Client: The target is an endonuclease from Methylobacterium: MTAFATRPRPAEPHVTFQDFVASRPDEEKWELIEGCFVMQAQPSIDHQIITSNLDRLLNDALERTAPGRIAVPNPAIDLSPTIRGHTYVPDIAIIDLAEFEPGQNVVGTLYLAVEIISPSDRRRISRLNRRKIDVKLAGYEALPTCEAVLLIEQRAFEVTLSERAGHGWVRRRMTDPDDRLVIASAGLDCRLGDVYARTTLARARR

The starting design is a 70-residue minibinder: MDEDEYEDFMEFVESISDPIEEMVREKRKRYPNMEIIIYPEDGYFIIELVNDEDDDEVESIYYPYRKKVR

The predicted pose of the binder on its target:
């Protein structure tokens, strides 16, 4: 067993999820999903290209339409005030620019989450008998501030947008590179193909 | 998970940190997109190793659970 240092903890001798994560190498991304500690798989290069494309597209739109908000890759979102036992690391989150301090690496909510789907996201977590992505989608949608969730497939042109509408959520699936991806809450209006630009998928289509 | 089980789980996770790091490094040579899931169940602490590139490949490591007297 290895720990970097014993930390003083008032009246609590045990380790929390955040203390566990702090003990891990920085490159590991850990999530807390209904009591399970889950280390994310290393993203593929195409995954990272999609992240880079979409982060740029979102921030360009936000600078025009909602400059108090910013899209950030891989922030830790502590959902525990809303759903106990949940901390997620979306591929991109739109967060409030004014709601964190210097050195802070965990925020308590988001306006929009992006999940770029890998095969393991659709696999059931054995203990929960639920797919990881279904649990996380429900978690994001439960956040009072969350206005949209974007699910992006890596191996096909396919994006699902879930947007808050009154008392529920409306979901749209887009599969044509010429489809318009419109996210009103972020001020985004782009081609679906722009999200996939320069990926191996987009290049093979030619 | 109750408080005692959670505390025992966290002690387990800390006790296997170095074995986990070595296991991850060796498995990533073969499975670069591996995911790890750790949780308690049925008297065991379970470590699931999931190959993100192959939907059917899952390895499970079972570590017997024993309550600690306090």
């Amino acid at each position: 067993m290895t720990a970097f240092a014993t930390r003083p903890r008032p009246a609590e001798p045990h380790v929390t999820f955040q203390d566990f994560v702090a003990s891990r190498p920085d490159e590991e991304k850990w999530e807390l999903i209904e009591g399970c500690f889950v280390m994310q798989a290393q993203p593929s290069i195409d995954h990272q290209i999609i992240t880079s494309n979409l982060d740029r597209l979102l921030n360009d739109a936000l600078e025009r339409t909602a400059p108090g908000r910013i899209a950030v890759p891989n922030p830790a979102i502590d959902l525990s005030p809303t759903i106990r036992g949940h901390t997620y690391v979306p591929d991109i989150a739109i967060i409030d620019l004014a709601e964190f301090e210097p050195g802070q690496n965990v925020v308590g909510t988001l306006y929009l989450a992006v999940e770029i789907i890998s095969p393991s996201d659709r696999r059931r977590i054995s203990r929960l008998n639920r797919r990881k992505i279904d649990v996380k989608l429900a978690g994001y949608e439960a956040l009072p501030t969350c206005e949209a969730v974007l699910l992006i497939e890596q191996r096909a042109f396919e994006v699902t947008l879930s947007e808050r509408a009154g008392h529920g959520w409306v979901r749209r699936r887009m599969t044509d590179p010429d489809d318009r991806l419109v996210i009103a809450s972020a001020g985004l209006d782009c081609r679906l193909g722009d999200v996939y630009a320069r990926t191996t998928l987009a290049r093979a289509r030619r | 998970m109750d408080e005692d089980e959670y505390e025992d789980f966290m002690e387990f996770v800390e006790s296997i940190s170095d074995p986990i790091e070595e296991m991850v490094r060796e498995k990533r040579k073969r499975y670069p997109n591996m995911e790890i899931i750790i949780y308690p169940e049925d008297g065991y602490f379970i470590i699931e190793l999931v190959n993100d590139e192959d939907d059917d490949e899952v390895e499970s490591i079972y570590y017997p659970y024993r309550k600690k007297v306090r």

Consultant: All structures and effects on binding discussed here are computed predictions, not measurements.

Client: What does Y6->F + E53->D do to the binder?

Consultant: It scores level with the starting design, which stays as the current lead. Y6, on the binder's first helix, only grazes target T16, and F6 has no lasting contact. Loop position 53 makes none with either acid, so there seems little to lose.

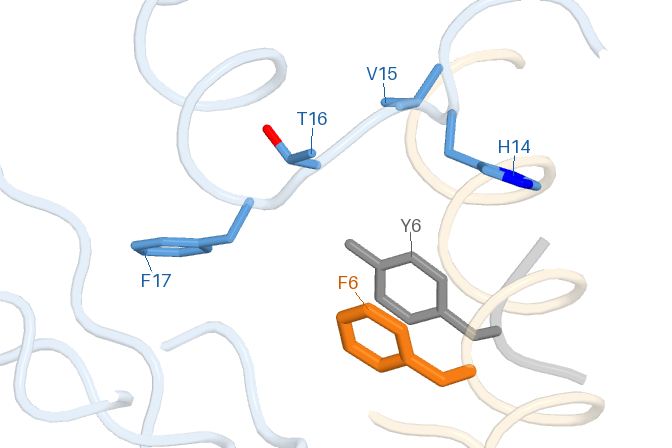
Y6->F near target H14, V15, T16 and F17, with the old side chain gray, the new one orange and target residues blue. Each close-up shows one of several predicted models, with close polar atoms joined by dashes; a bond that most other predictions lack is treated as absent in the text.

Client: And E7->I + P40->I + N51->F + D56->H?

Consultant: The modelled interaction gets weaker, and the binder has no reliable placement. In the current lead, the backbones of strand residues P40 and N51 hydrogen-bond to target R127 and R123 respectively, while E7 and D56 make no steady contact. Bulkier side chains might disturb those bonds, but the four edits can't be separated.

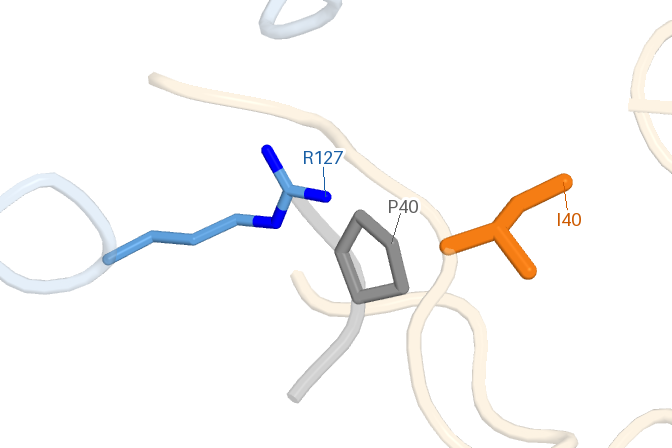
P40->I beside target R127.

Client: How does E35->R + I38->K fare?

Consultant: Far below the current lead, with no trustworthy bound structure. Both sit on the binder's first strand, which pairs with a target strand. E35 forms a salt bridge with target K132 and a hydrogen bond with S120; I38 rests against target W30 and bonds backbone to backbone with F37. The edits probably put like charges together at one site and a charge against an aromatic ring at the other.

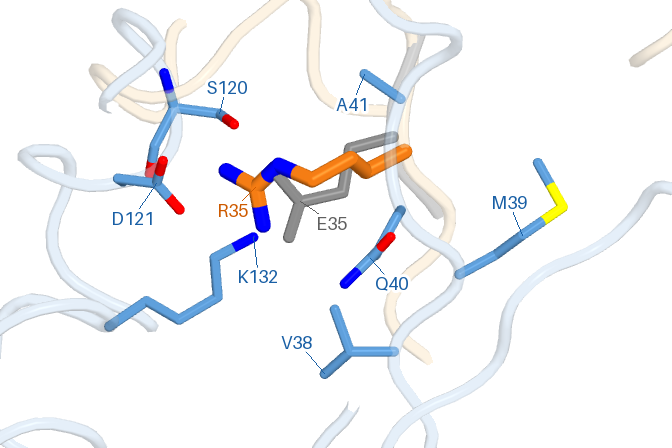
E35->R laid onto the earlier design's pose, with target V38, M39, S120 and K132.

Client: What about Y6->A + F9->N + I20->Q + I36->V?

Consultant: Predicted binding weakens, and the docking becomes uncertain. Helix residue F9 lies against target F37, and strand residue I36 against target W30 and M39, whereas Y6 and I20 are marginal contacts. Every replacement is smaller or more polar, so lost hydrophobic packing is a plausible shared cause.

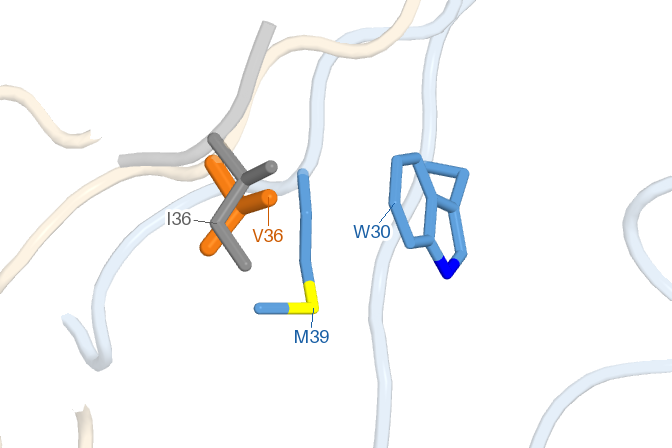
I36->V with target W30 and M39.

Client: Suppose the binder takes I38->D + P40->E.

Consultant: That design scores far below the current lead and finds no convincing pose. I38 covers target W30, and the backbone of P40 bonds to target R127. An acid near that arginine might look attractive, but aspartate is a poor partner for a tryptophan face and a poor strand former. Both charges tried at 38 accompany large losses, though each comes with another edit.

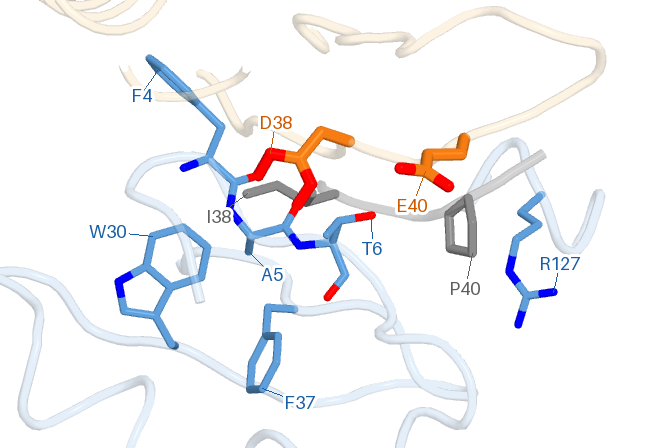
I38->D + P40->E with target W30, F37 and R127.

Client: What happens with E7->L + V13->L + E14->L + N33->A?

Consultant: The modelled interaction gets stronger, and this becomes the current lead. On the first helix, L7 reaches target H14, where E7 had no stable partner. L13 keeps valine's contact with target F20 and adds F37, and L14 sits against target V15 as the glutamate did. Loop position 33 still only brushes target A41 and Q42. A more nonpolar helix face probably suits this patch, though no one edit can take the credit.

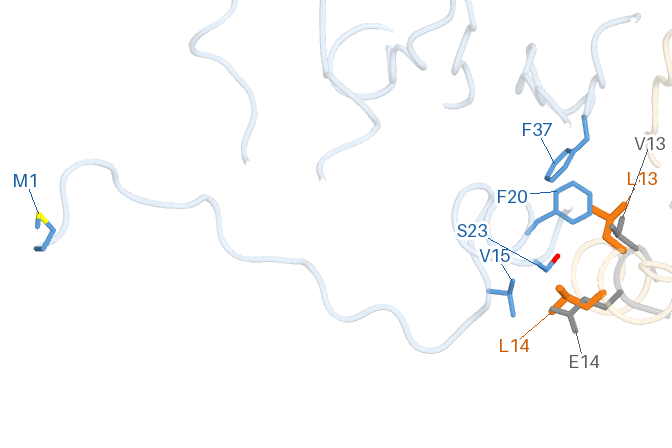
V13->L + E14->L with target V15, F20 and F37.

Client: From there, what of A33->S + E35->H + P40->S + V58->E?

Consultant: It falls far below the current lead, without a dependable pose. Binder A33, P40 and V58 touch the target only lightly here. E35 holds the salt bridge to target K132, which histidine cannot make, so that edit is a natural suspect among the four.

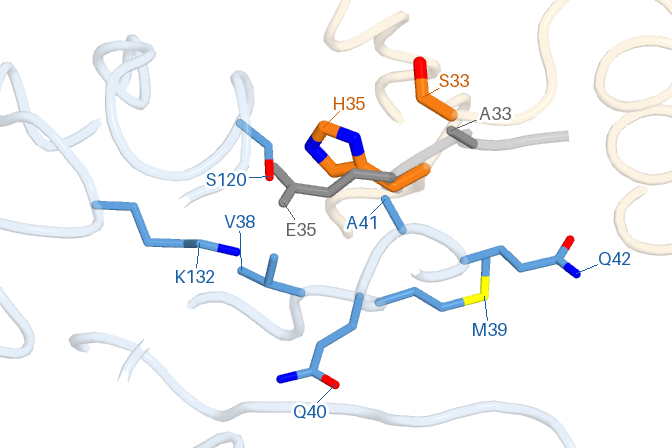
E35->H + A33->S with target A41, Q42, S120 and K132.

Client: What does E48->R do alone?

Consultant: Predicted binding is essentially unchanged, and the edit isn't kept. E48, on the binder's second strand, hydrogen-bonds to target S126; R48 gives that up and just skims target R124. Even a charge reversal is tolerated, suggesting that this bond contributes little.

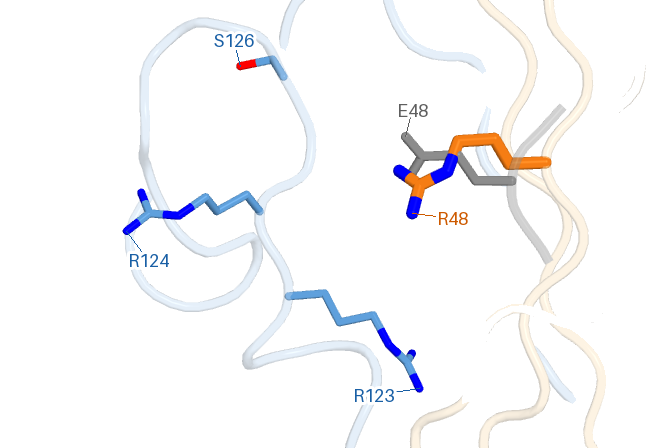
E48->R with target R123, R124 and S126.

Client: And E35->N alone?

Consultant: The modelled interaction gets weaker. Binder N35 hydrogen-bonds to the backbone of target M39, but loses glutamate's packing on target V38, its bond to S120 and its salt bridge with K132. New contacts from binder N51 and D52 don't compensate. Glutamate's charge and reach appear worth having despite the like charge of target D121 nearby, which also fits the designs carrying R35 and H35.

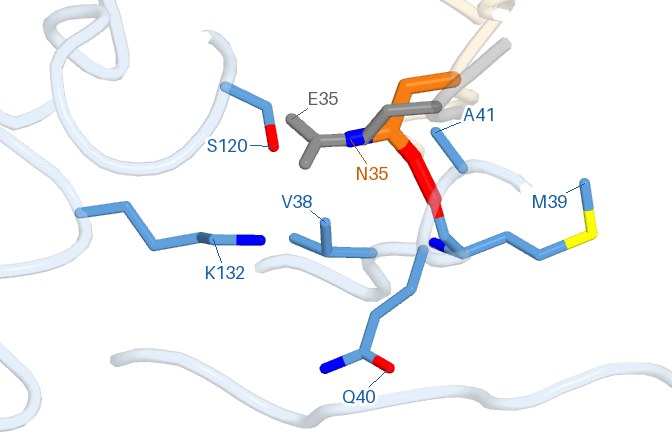
E35->N with target V38, M39, S120 and K132.

Client: How about L13->K + L14->F + Y39->R + E48->N?

Consultant: This scores far below the current lead, and its position on the target is unresolved. Binder L13 nestles against target F20 and F37, L14 against V15, and Y39 against C36 and R127. Lysine between aromatic rings and arginine beside another arginine are both likely liabilities. Losing E48 is less suspect, given its earlier tolerance, and the effect of F14 is unknown.

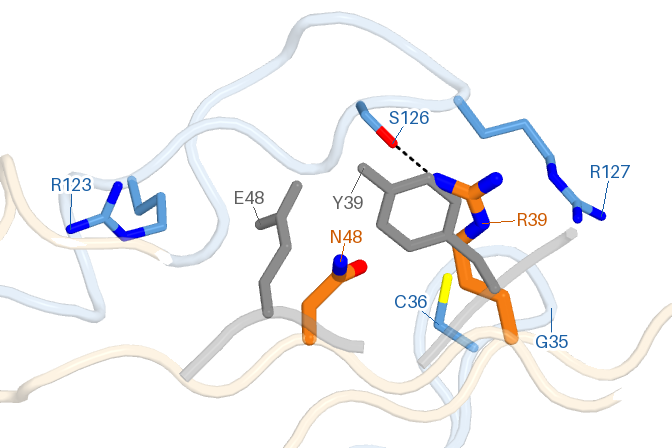
Y39->R + E48->N with target C36, S126 and R127.

Client: What comes of D55->G?

Consultant: Predicted binding strengthens, so G55 joins the current lead. D55, on the binder's third strand, leans on target P119, while glycine only lightly meets target P119, S120 and R123. Nearby, binder E57 gains a salt bridge with target R123. Removing the side chain may give this region the room or flexibility to form that pair.

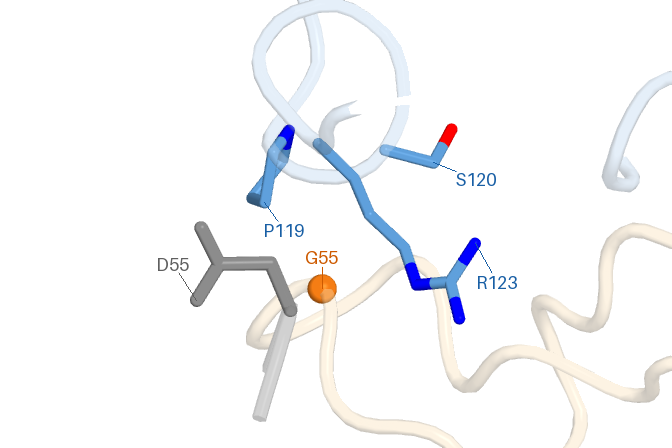
D55->G with target P119, S120 and R123.

Client: And M10->R + L14->D + E41->I + D54->E?

Consultant: The modelled interaction gets much weaker, and the binder shifts on the target. Helix residue M10 spans target V15, T16 and F37, but R10 keeps only V15. D14 loses leucine's contact with V15. Binder positions 41 and 54 are peripheral before and after, so the likelier cause is charge on the helix's nonpolar face.

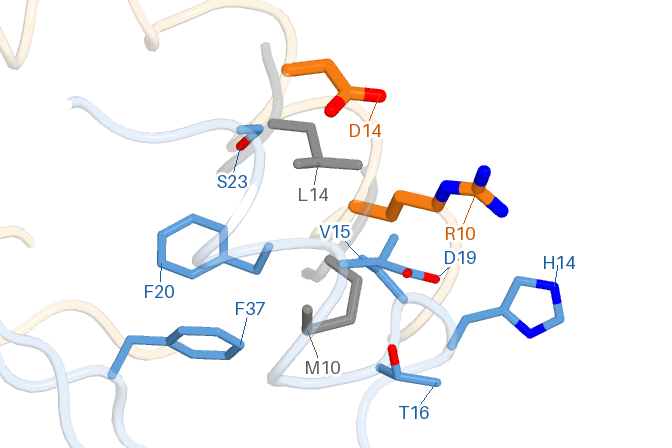
M10->R + L14->D with target V15, T16 and F37.

Client: Where does E48->S + V50->A land?

Consultant: Below the current lead. Binder E48 now has a salt bridge with target R123 as well as its bond to S126, and serine offers just a hydrogen bond to R123. A50 still touches that arginine, with less surface than valine, and binder E57 loses its salt bridge to it. A looser hold on R123 may explain the drop. Since R48 was tolerated earlier, the blame can't simply go to losing E48.

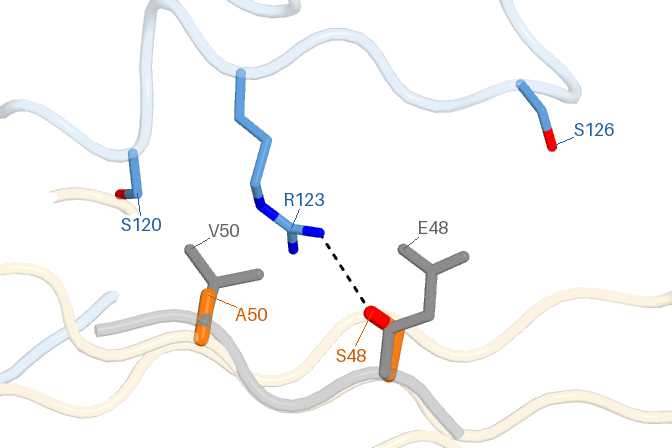
E48->S + V50->A with target S120, R123 and S126.

Client: Does L13->I make a difference?

Consultant: Hardly any to the predicted binding, so L13 stays. Both side chains reach from the binder's helix to target F20 and F37. With hydrophobic bulk preserved, the branching seems unimportant.

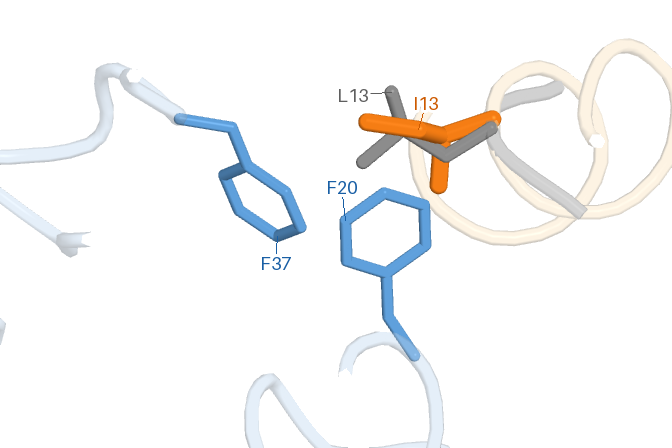
L13->I with target F20 and F37.

Client: What is the effect of I20->L + E21->N?

Consultant: The modelled interaction gets much stronger, and the current lead takes both edits. On the first helix, I20 scarcely reaches target R24, whereas L20 settles against it. E21 sits close to the like charge of target E28; N21 removes that and hydrogen-bonds to R24, although binder S17 loses its bonds to the same arginine. Better packing and relief of repulsion could both contribute.

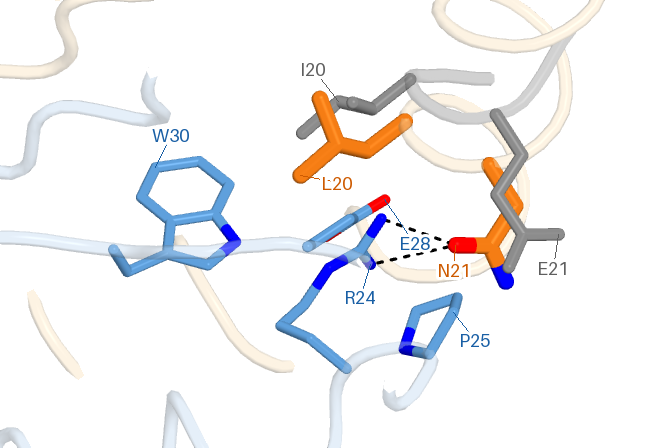
I20->L + E21->N with target R24 and E28.

Client: And E11->M?

Consultant: It scores on a par with the current lead and isn't adopted. Neither side chain at this binder helix position has a steady target contact, so the added hydrophobicity apparently has nothing to act on.

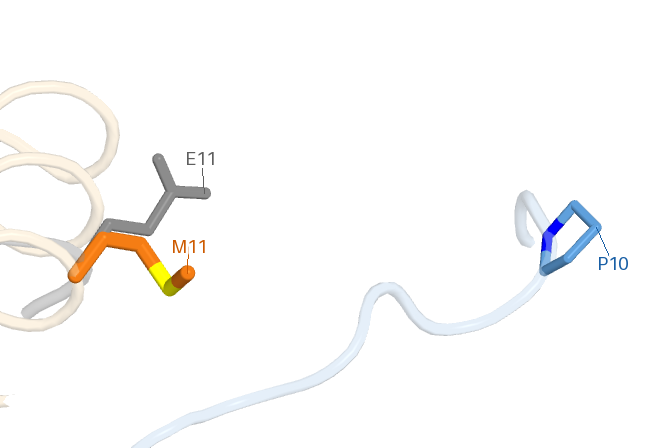
E11->M with target P10.

Client: What about F9->I + M34->L?

Consultant: That design scores above the current lead and replaces it. Binder I9 keeps the contact with target F37. L34, on the first strand, skirts target M39, Q40 and A41 much as methionine does, and now Q42 too. More changes elsewhere: binder E5 gains a salt bridge with target R127, binder V24 meets target M39, and binder Y6 trades a bond to the backbone of target V15 for packing on F37. The helix may seat better, but which edit allows that is unclear.

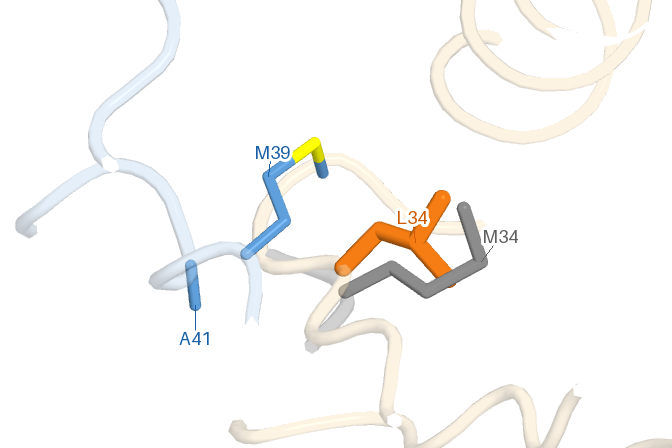
M34->L with target M39 and A41.

Client: How does E3->K compare?

Consultant: The modelled interaction holds steady, and E3 is retained. Near the start of the binder's helix, E3 hydrogen-bonds to target H14, which lysine merely grazes. That bond seems dispensable.

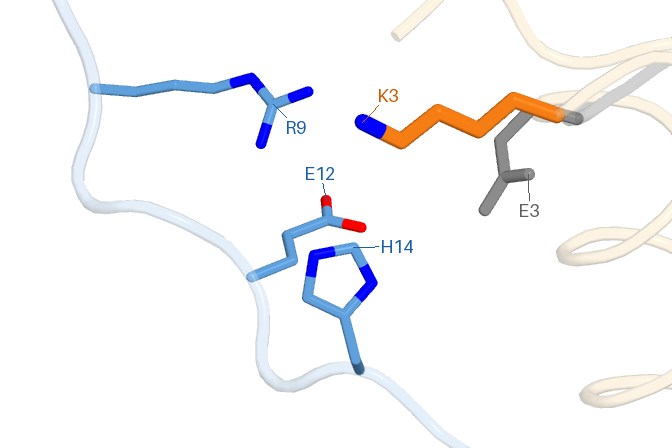
E3->K with target R9, E12 and H14.

Client: Which design is best overall?

Consultant: The one carrying E7->L + F9->I + V13->L + E14->L + I20->L + E21->N + N33->A + M34->L + D55->G. It scores far above the start and has a confidently predicted interface.

Its sequence is: MDEDEYLDIMEFLLSISDPLNEMVREKRKRYPALEIIIYPEDGYFIIELVNDEDGDEVESIYYPYRKKVR

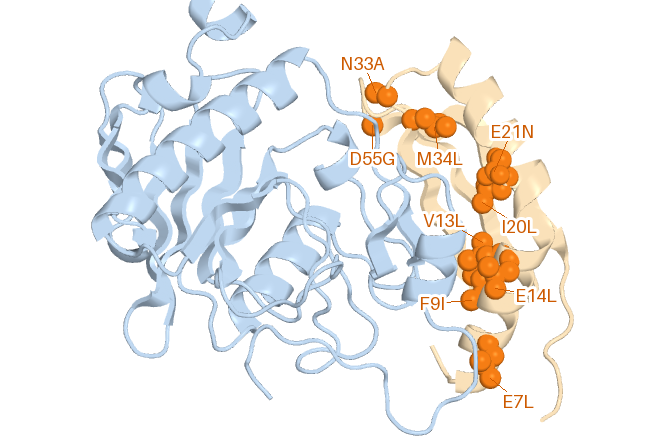
The whole final complex, with the target pale blue, the binder pale orange and side chains that differ from the start as orange spheres.

Client: So what does this target want from a binder?

Consultant: The predictions favor a nonpolar helix face over target H14, V15, F20 and F37: L7, I9, M10, L14, and leucine or isoleucine at 13. Further along, they favor L20 with neutral, polar N21 at target R24, near the acidic E28.

On the binder's first strand, they favor hydrophobic I36 and I38, whose backbones pair with target M39 and F37, along with Y39 and P40 at target R127. Glutamate at 35, facing target K132 and S120, has direct support from a single edit. So does glycine at 55, while binder E48, V50 and E57 surround target R123. Binder D52 bonds to target S118 and S120, but is never varied.

The designs that score lower suggest avoiding charges at binder positions 10, 13, 38 and 39, aspartate at 14, loss of the acid at 35, and shrinking 48 and 50 together. Most of those warnings rest on combined edits, so they are tentative for any one position. The swaps tried at binder positions 3, 11 and 53 make little predicted difference.